# Designing a minibinder against a Bacteroidota lipocalin-like protein

The site on this lipocalin-like domain-containing protein from Bacteroidota poses a mixed chemical problem. Aromatic and aliphatic side chains lie among acidic residues and loops with exposed backbone, so a binder has to cover nonpolar surface without burying polar groups that lack a partner. The starting binder, 65 residues long, meets the site mainly with its first helix and second strand. All structures and binding effects here are computed predictions, with no experimental measurement behind them.

Target sequence: MKNLLLALLLLYAVTSCSKEAELDTTPTEFSADQYPQKWQLVSMTGNIANMPAQTGAAMAWQEYYIIKANGTFCKTREHAGITTSASGTYKIDATTDMNYLKLTYENDSDIIGNCIVEPTETLQFQSEITLVLGEWSMCDGPRLEYKRVTYDGKED

Starting binder: QKRYRLLVEMRMKDPNGKEYVKDIPISFPDGKLDKAMNRLYFIKEFYENLGFSDISMRLKIEEEQ

Predicted starting complex, target first:
């Protein structure tokens, strides 16, 4: 009886420590050569010191890219209940220092974020899951940061 | 022949009342003023969403060097 009570106490102590190796579900791992890819706008940063970044629902608009294996893309912006899309082709330009996503739009559009007349955007891969559109800041547009997110390829 | 460029002077106040003046170089895409103004629209929307007020825009024409 005494030895069984001590064994039961040791069993309860062991079960109380059972959370030491619990693994959180990691985010979906993304490969750079898996398509289609969805890149969701997550942050807007202005060109004025000491102003906080806009994130999440507080952003002035919502936006994403869909990048497809066939060399095409679609950009979608949702602003004030209006959804606008624009499409074109892309190339990935890999240098020794940096990787760029270079977009060429088929037609001009109000949702192109650049400082020139050409219907193009150049985004920088800051990681395998982070893209940045920085070129619009040259004319006081916001710096836009995108994260790769899960996309099943079904059209809504 | 001399060349000209378009600038937009944007004036705005932050939530604390501090005034900012920015000169934004904008090219006219083949005489299409509406496209030039549409590129400014989302810049204005971005700053309004941050609580900037009294935002005004003036078109300026400057001679290029």
């Amino acid at each position: 009886m005494k030895n069984l009570l001590l064994a039961l106490l040791l069993l309860y102590a062991v079960t109380s420590c059972s959370k030491e190796a619990e693994l959180d579900t990691t985010p979906t791992e993304f490969s750079a050569d898996q398509y289609p890819q969805k890149w969701q706008l997550v942050s807007m940063t202005g060109n004025i010191a000491n102003m906080p970044a806009q994130t999440g629902a507080a952003m002035a608009w919502q936006e994403y890219y869909i990048i497809k294996a066939n060399g095409t893309f679609c950009k979608t912006r949702e602003h004030a209940g209006i959804t606008t899309s624009a499409s074109g082709t892309y190339k990935i330009d890999a240098t020794t220092d940096m990787n760029y996503l270079k977009l060429t739009y088929e037609n001009d559009s109000d949702i192109i974020g650049n400082c020139i007349v050409e219907p193009t955007e150049t985004l920088q891969f800051q990681s395998e899951i982070t893209l940045v559109l920085g070129e619009w800041s040259m004319c006081d547009g916001p710096r836009l940061e995108y994260k790769r997110v899960t996309y099943d390829g079904k059209e809504d | 022949q001399k060349r000209y460029r378009l600038l937009v002077e944007m004036r705005m106040k932050d939530p604390n009342g501090k005034e900012y003046v920015k000169d934004i170089p904008i090219s006219f895409p083949d005489g299409k003023l509406d496209k030039a103004m549409n590129r400014l629209y989302f810049i204005k929307e971005f700053y309004e969403n941050l609580g900037f007020s009294d935002i005004s825009m003036r078109l300026k024409i400057e001679e290029e060097q």

Each design mutates the template, meaning the best binder so far, and is compared with it.

## 1. R39->S

R39->S is a predicted gain for binding. On the binder's helix, R39 forms a salt bridge with target D108 and hydrogen bonds to target N114 and the I116 backbone. Serine trades these for a hydrogen bond to target W136. Elsewhere, binder K22 gains a hydrogen bond to the target N47 backbone, while binder P29 and K35 lose some packing. The short side chain may let the helix settle more comfortably. This design becomes the template.

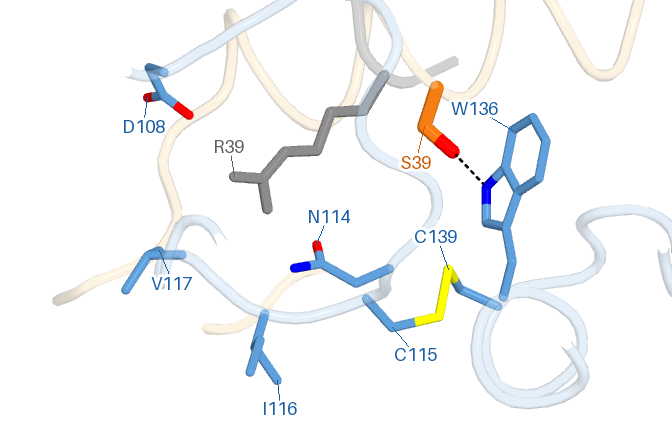
R39->S near target D108, N114, I116 and W136, with the old side chain gray, the new one orange and target residues blue. These views use one predicted model apiece and draw its polar contacts as dashes; a bond that most other predictions lack is treated as absent in the text.

## 2. F46->Q

Per the model, F46->Q probably impairs recognition of the target severely. The template's F46 extends from the helix onto target M44, T45, G46, Q54 and P142. With glutamine, no reliable bound arrangement emerges. A flexible polar amide is presumably a poor substitute for a flat ring on this largely nonpolar patch. The template keeps F46.

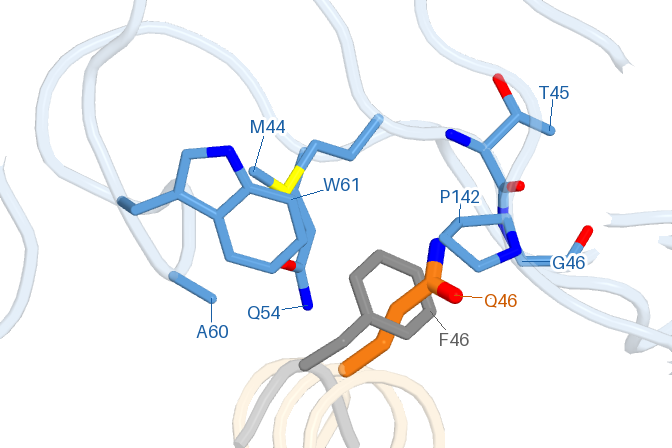
F46->Q with target M44, T45, G46, Q54 and P142.

## 3. N16->D

With N16->D, the predicted complex stays about as stable as before. Position 16 lies in a binder loop, and neither residue makes lasting contact with the target, so the added negative charge has no evident partner. The mutation is not carried forward.

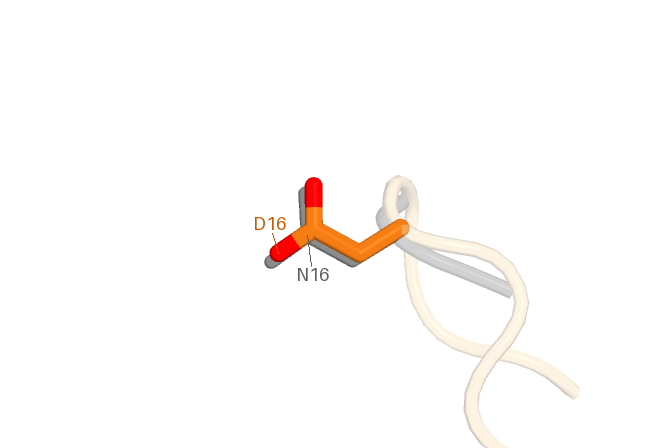
N16->D, with no target residue near enough to be drawn.

## 4. K22->Y

When K22->Y is modeled, the complex is greatly destabilized. From the binder's second strand, K22 hydrogen bonds to the target N47 backbone, lies against target I48 and pairs with the charge of target D140. The tyrosine variant has no dependable placement on the target. Either the missing charge or the rigid ring could be responsible. K22 stays.

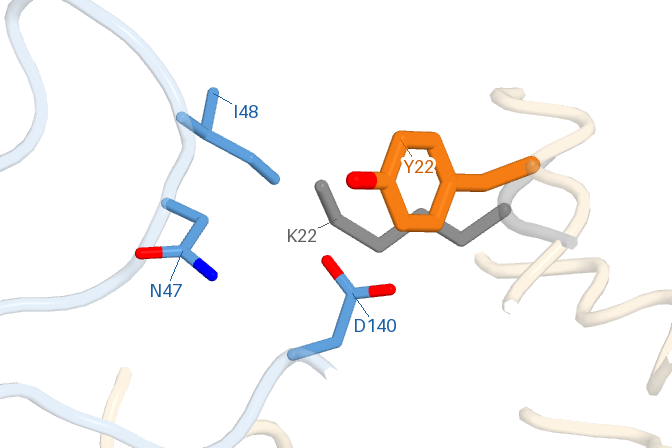
K22->Y laid onto the template's pose, beside target N47, I48 and D140.

## 5. Y47->R and N49->A

In the Y47->R, N49->A variant, the binder's predicted hold on the target is much weaker. Both positions are on the helix. Y47 covers target I48 and hydrogen bonds to the target N47 backbone, while N49 hydrogen bonds to target Q54 and the A58 backbone and rests on target A60.

The model cannot settle on a complex for the variant. Arginine puts charge beside a nonpolar side chain and alanine removes an amide's hydrogen bonds, but their effects cannot be separated. Neither is kept.

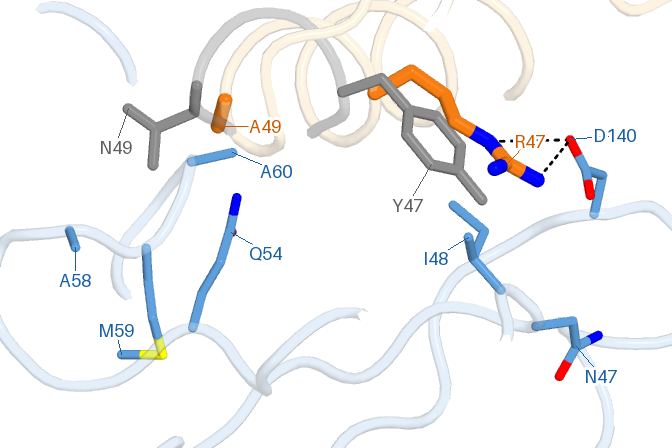
Y47->R and N49->A with target N47, I48, Q54, A58 and A60.

## 6. P15->K and N38->A

Set against the template, the P15->K, N38->A variant shows superior predicted binding. Binder loop position 15 has no persistent target contact with either residue. On the helix, N38 hydrogen bonds to target D110, whereas alanine only rests against it. The salt bridge to target D108 passes from binder K35 to K32.

A smaller residue at 38 may ease the fit against this acidic loop, though neither mutation is tested alone. Both enter the template.

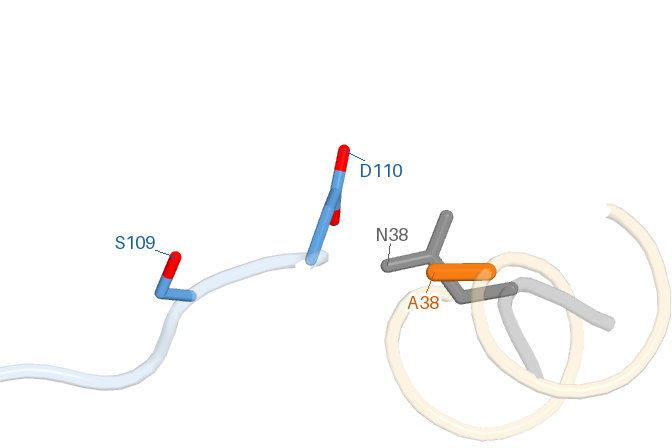
N38->A beside target S109 and D110.

## 7. S39->R

S39->R, which restores the starting residue, is a predicted loss for binding. Arginine gives up serine's hydrogen bond to target W136, forms a salt bridge with target D108 and reaches target I112 and N114. Meanwhile binder K32 loses its D108 pairing, and binder K22 and K35 lose hydrogen bonds. As in design 1, the long side chain seems to make its own contacts at a cost to the wider interface. S39 remains.

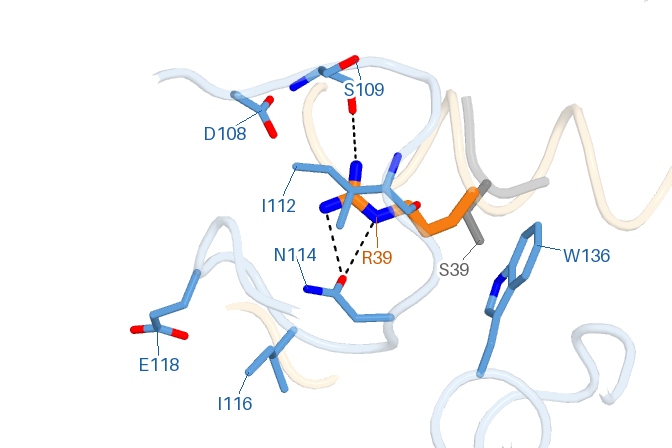
S39->R among target D108, I112, N114 and W136.

## 8. K22->R

Per the model, K22->R probably leaves recognition of the target intact. Arginine retains the salt bridge to target D140 and lies against that residue, but lacks lysine's contacts with target N47 and I48. Binder Y47 also loses its hydrogen bond to the target N47 backbone. Those contacts appear dispensable when another long, flexible, basic side chain occupies position 22. The template keeps lysine.

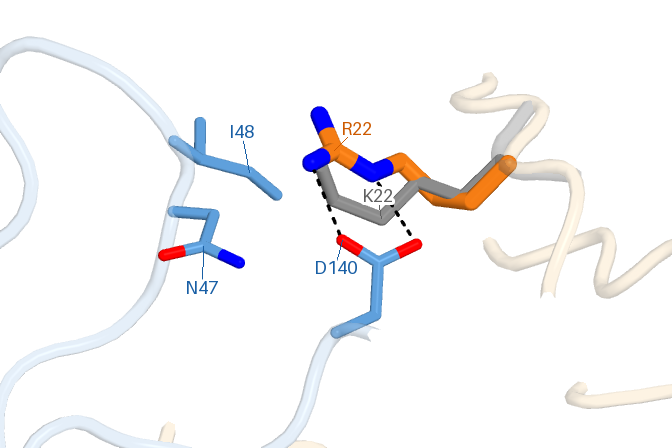
K22->R with target N47, I48 and D140.

## 9. K32->N and D34->S

With K32->N and D34->S together, the computed complex is essentially unchanged. K32, in a binder loop, has a salt bridge to target D108, while asparagine only grazes target V117. On the helix, D34 just brushes target D110, and serine makes no lasting contact. The salt bridge may be worth little, or removing an acid near D110 may offset its loss. Neither mutation is adopted.

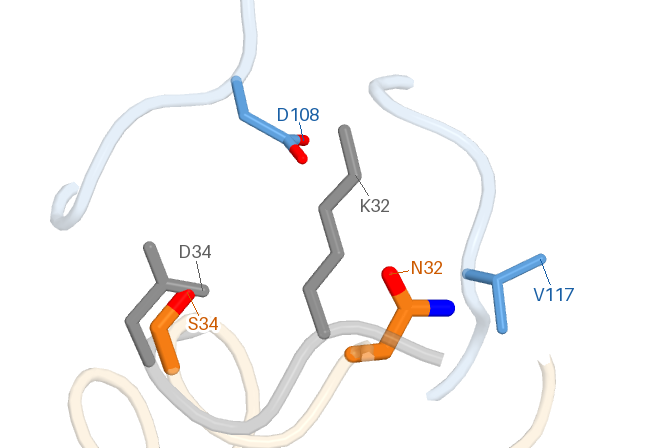
K32->N and D34->S with target D108 and V117.

## 10. Y20->Q

When Y20->Q is modeled, the complex is greatly stabilized. Y20, on the binder's second strand, lies against target I48, which glutamine hardly reaches. Farther away, binder R3 gains a hydrogen bond to the target I116 backbone and a salt bridge to target E118, and binder I26 meets target C139. Binder K22 and I24 lose contacts with target D140, and binder K35 loses its hydrogen bond to target N114.

The local contacts do not explain the gain, but removing the ring may let the strands seat differently. This design becomes the template.

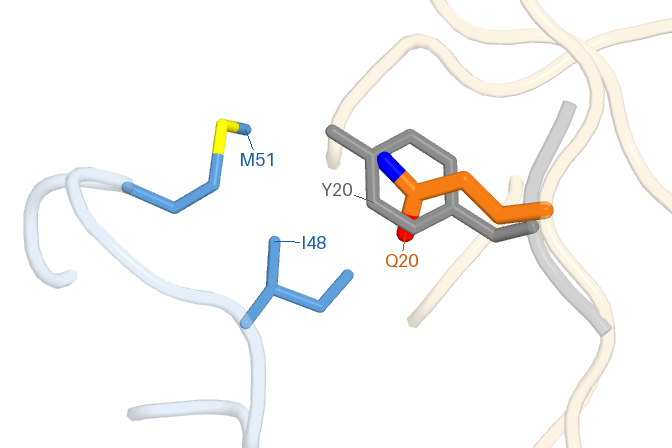
Y20->Q near target I48 and M51.

## 11. I26->M

In the I26->M variant, the binder's predicted hold is about the same. Methionine on the second strand preserves isoleucine's contact with target C139 and also reaches target C115. Binder F42 and I43 gain packing, while binder S27 loses contact with target I116 and binder S39 loses a hydrogen bond to the target N114 backbone. A flexible nonpolar chain seems an even exchange here. I26 stays.

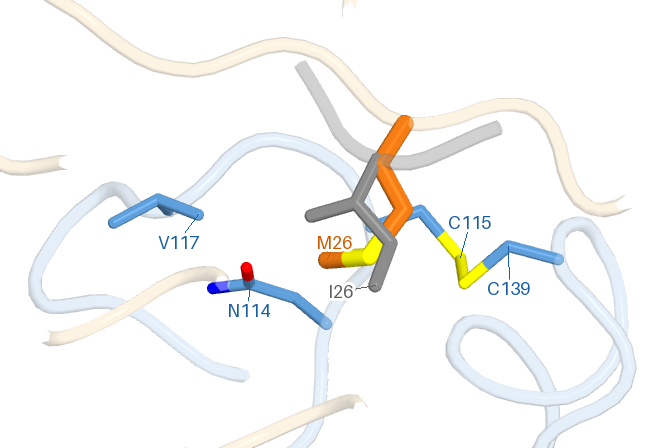
I26->M beside target C115 and C139.

## 12. I26->W

Set against the template, the I26->W variant shows far inferior predicted binding. Tryptophan touches target C115 instead of C139, and neighboring binder P25 also loses C139. The losses at binder S27 and S39 recur, but methionine tolerates those. The likelier cause is that the bulky ring pushes this part of the strand off C139. The template is unchanged.

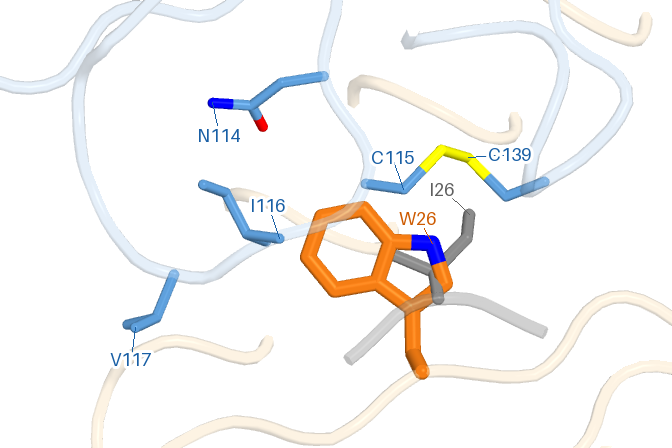
I26->W with target C115, I116, V117 and C139.

## 13. Y41->T

Y41->T makes no real difference to predicted binding. The helix's Y41 leans on target H79, and threonine makes no steady contact. Binder F42 gains contact with target D110, and binder S39 again loses its bond to target N114. Binder F42 and E45 also engage H79, which may make the tyrosine redundant. The mutation is not retained.

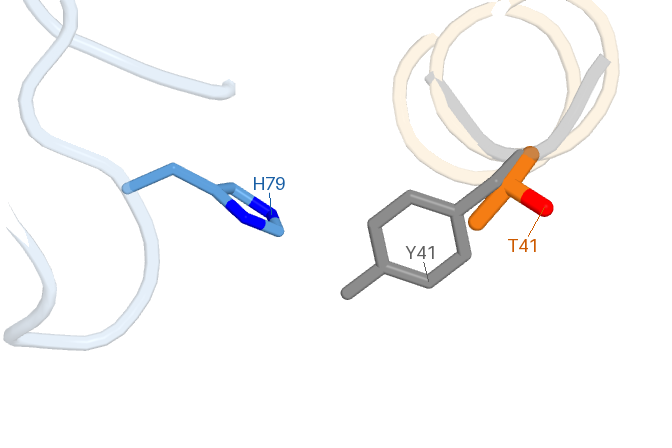
Y41->T beside target H79.

## 14. P25->E and F28->R

Per the model, P25->E with F28->R probably impairs recognition severely. On the second strand, P25 rests on target C139 and F28 on target V117, and their charged replacements scarcely touch those residues. Binder P29 also leaves V117, and binder R3 loses its links to target I116 and E118, although binder K22 regains its salt bridge to target D140. Charged groups probably suit these nonpolar contacts poorly, but either mutation could dominate. Both are dropped.

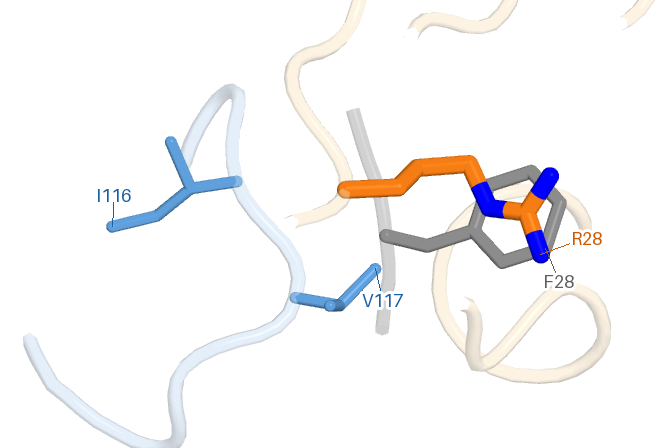
F28->R near target I116 and V117.

## 15. D23->K and I24->M

With D23->K and I24->M, the predicted complex holds much as before. On the second strand, position 23 only skims target D140 with either charge. Methionine keeps isoleucine's contact with target C139 and extends to D140. Binder K22 recovers its D140 salt bridge, while binder P25 loses C139 and binder S39 loses its bond to target N114. These changes seem to balance, and neither mutation is kept.

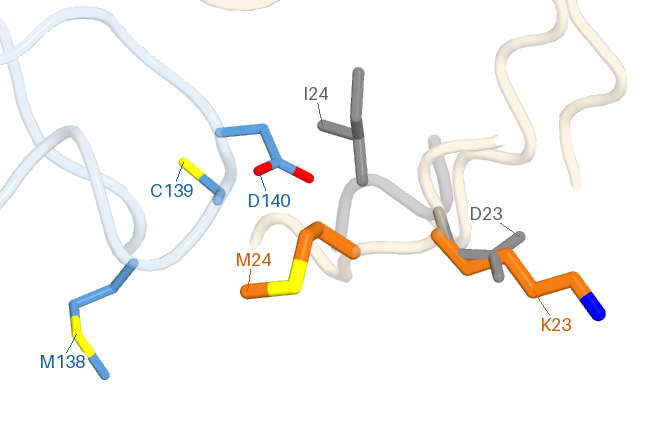
D23->K and I24->M with target M138, C139 and D140.

## 16. K22->Y

When K22->Y is modeled on the current template, the complex is again greatly destabilized, with no trustworthy bound arrangement. Here K22 contacts the target N47 backbone and I48 but has no D140 salt bridge, so losing that bridge cannot be the whole explanation. Since arginine is tolerated in design 8, the position seems to need flexibility, positive charge or both. K22 stays.

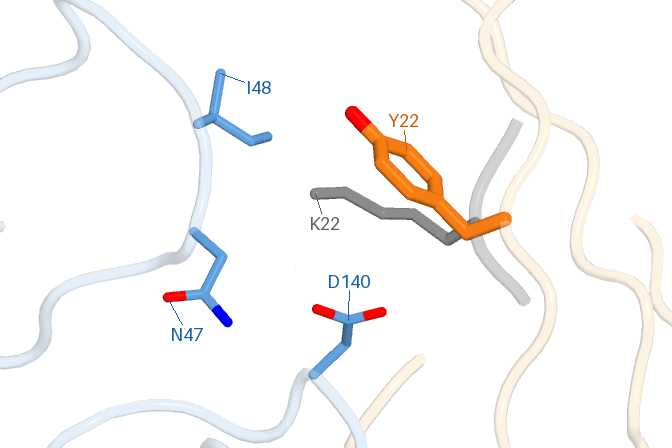
K22->Y placed on the current template's pose, with target N47, I48 and D140.

## What this target wants from a binder

The best binder is design 10, which carries P15->K, Y20->Q, N38->A and R39->S. Its predicted binding is far better than the starting binder's, and its interface is modeled with confidence.

Final binder: QKRYRLLVEMRMKDKNGKEQVKDIPISFPDGKLDKAMASLYFIKEFYENLGFSDISMRLKIEEEQ

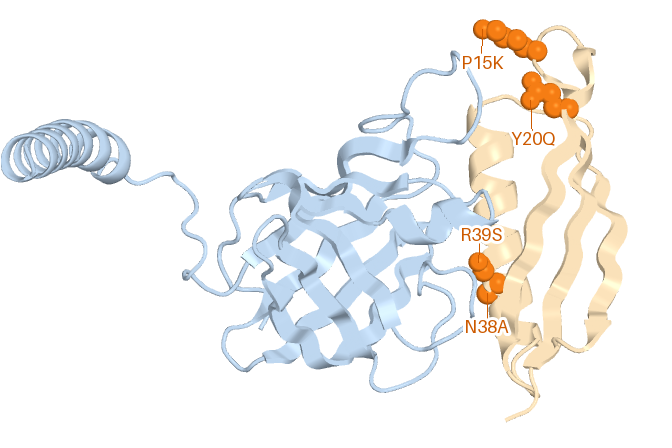
The final complex, with the target pale blue, the binder pale orange and side chains that differ from the start as orange spheres.

On the helix, the predictions favor an aromatic ring at 46, over target M44, G46 and P142. Binder F42 and I43 cover target W136, though neither is varied here. Y47 and N49 are best kept, with nonpolar cover for target I48 and an amide for target Q54, but they are only tested together. Position 39 does better with small, polar serine than with arginine, and alanine at 38 is favored in combination with K15.

On the second strand, the predictions favor glutamine over tyrosine at 20, lysine or arginine at 22, and medium-sized nonpolar residues at 24 and 26 against target C139. P25 and F28 continue that nonpolar face toward target V117, while binder R3 on the first strand reaches target E118. Positions 16, 23, 32, 34 and 41 tolerate the mutations tried.

The changes to avoid are glutamine at 46, tyrosine at 22, tryptophan at 26 and paired charges at 25 and 28. Overall, the predictions favor preserving the nonpolar fit and trimming selected large side chains over adding salt bridges.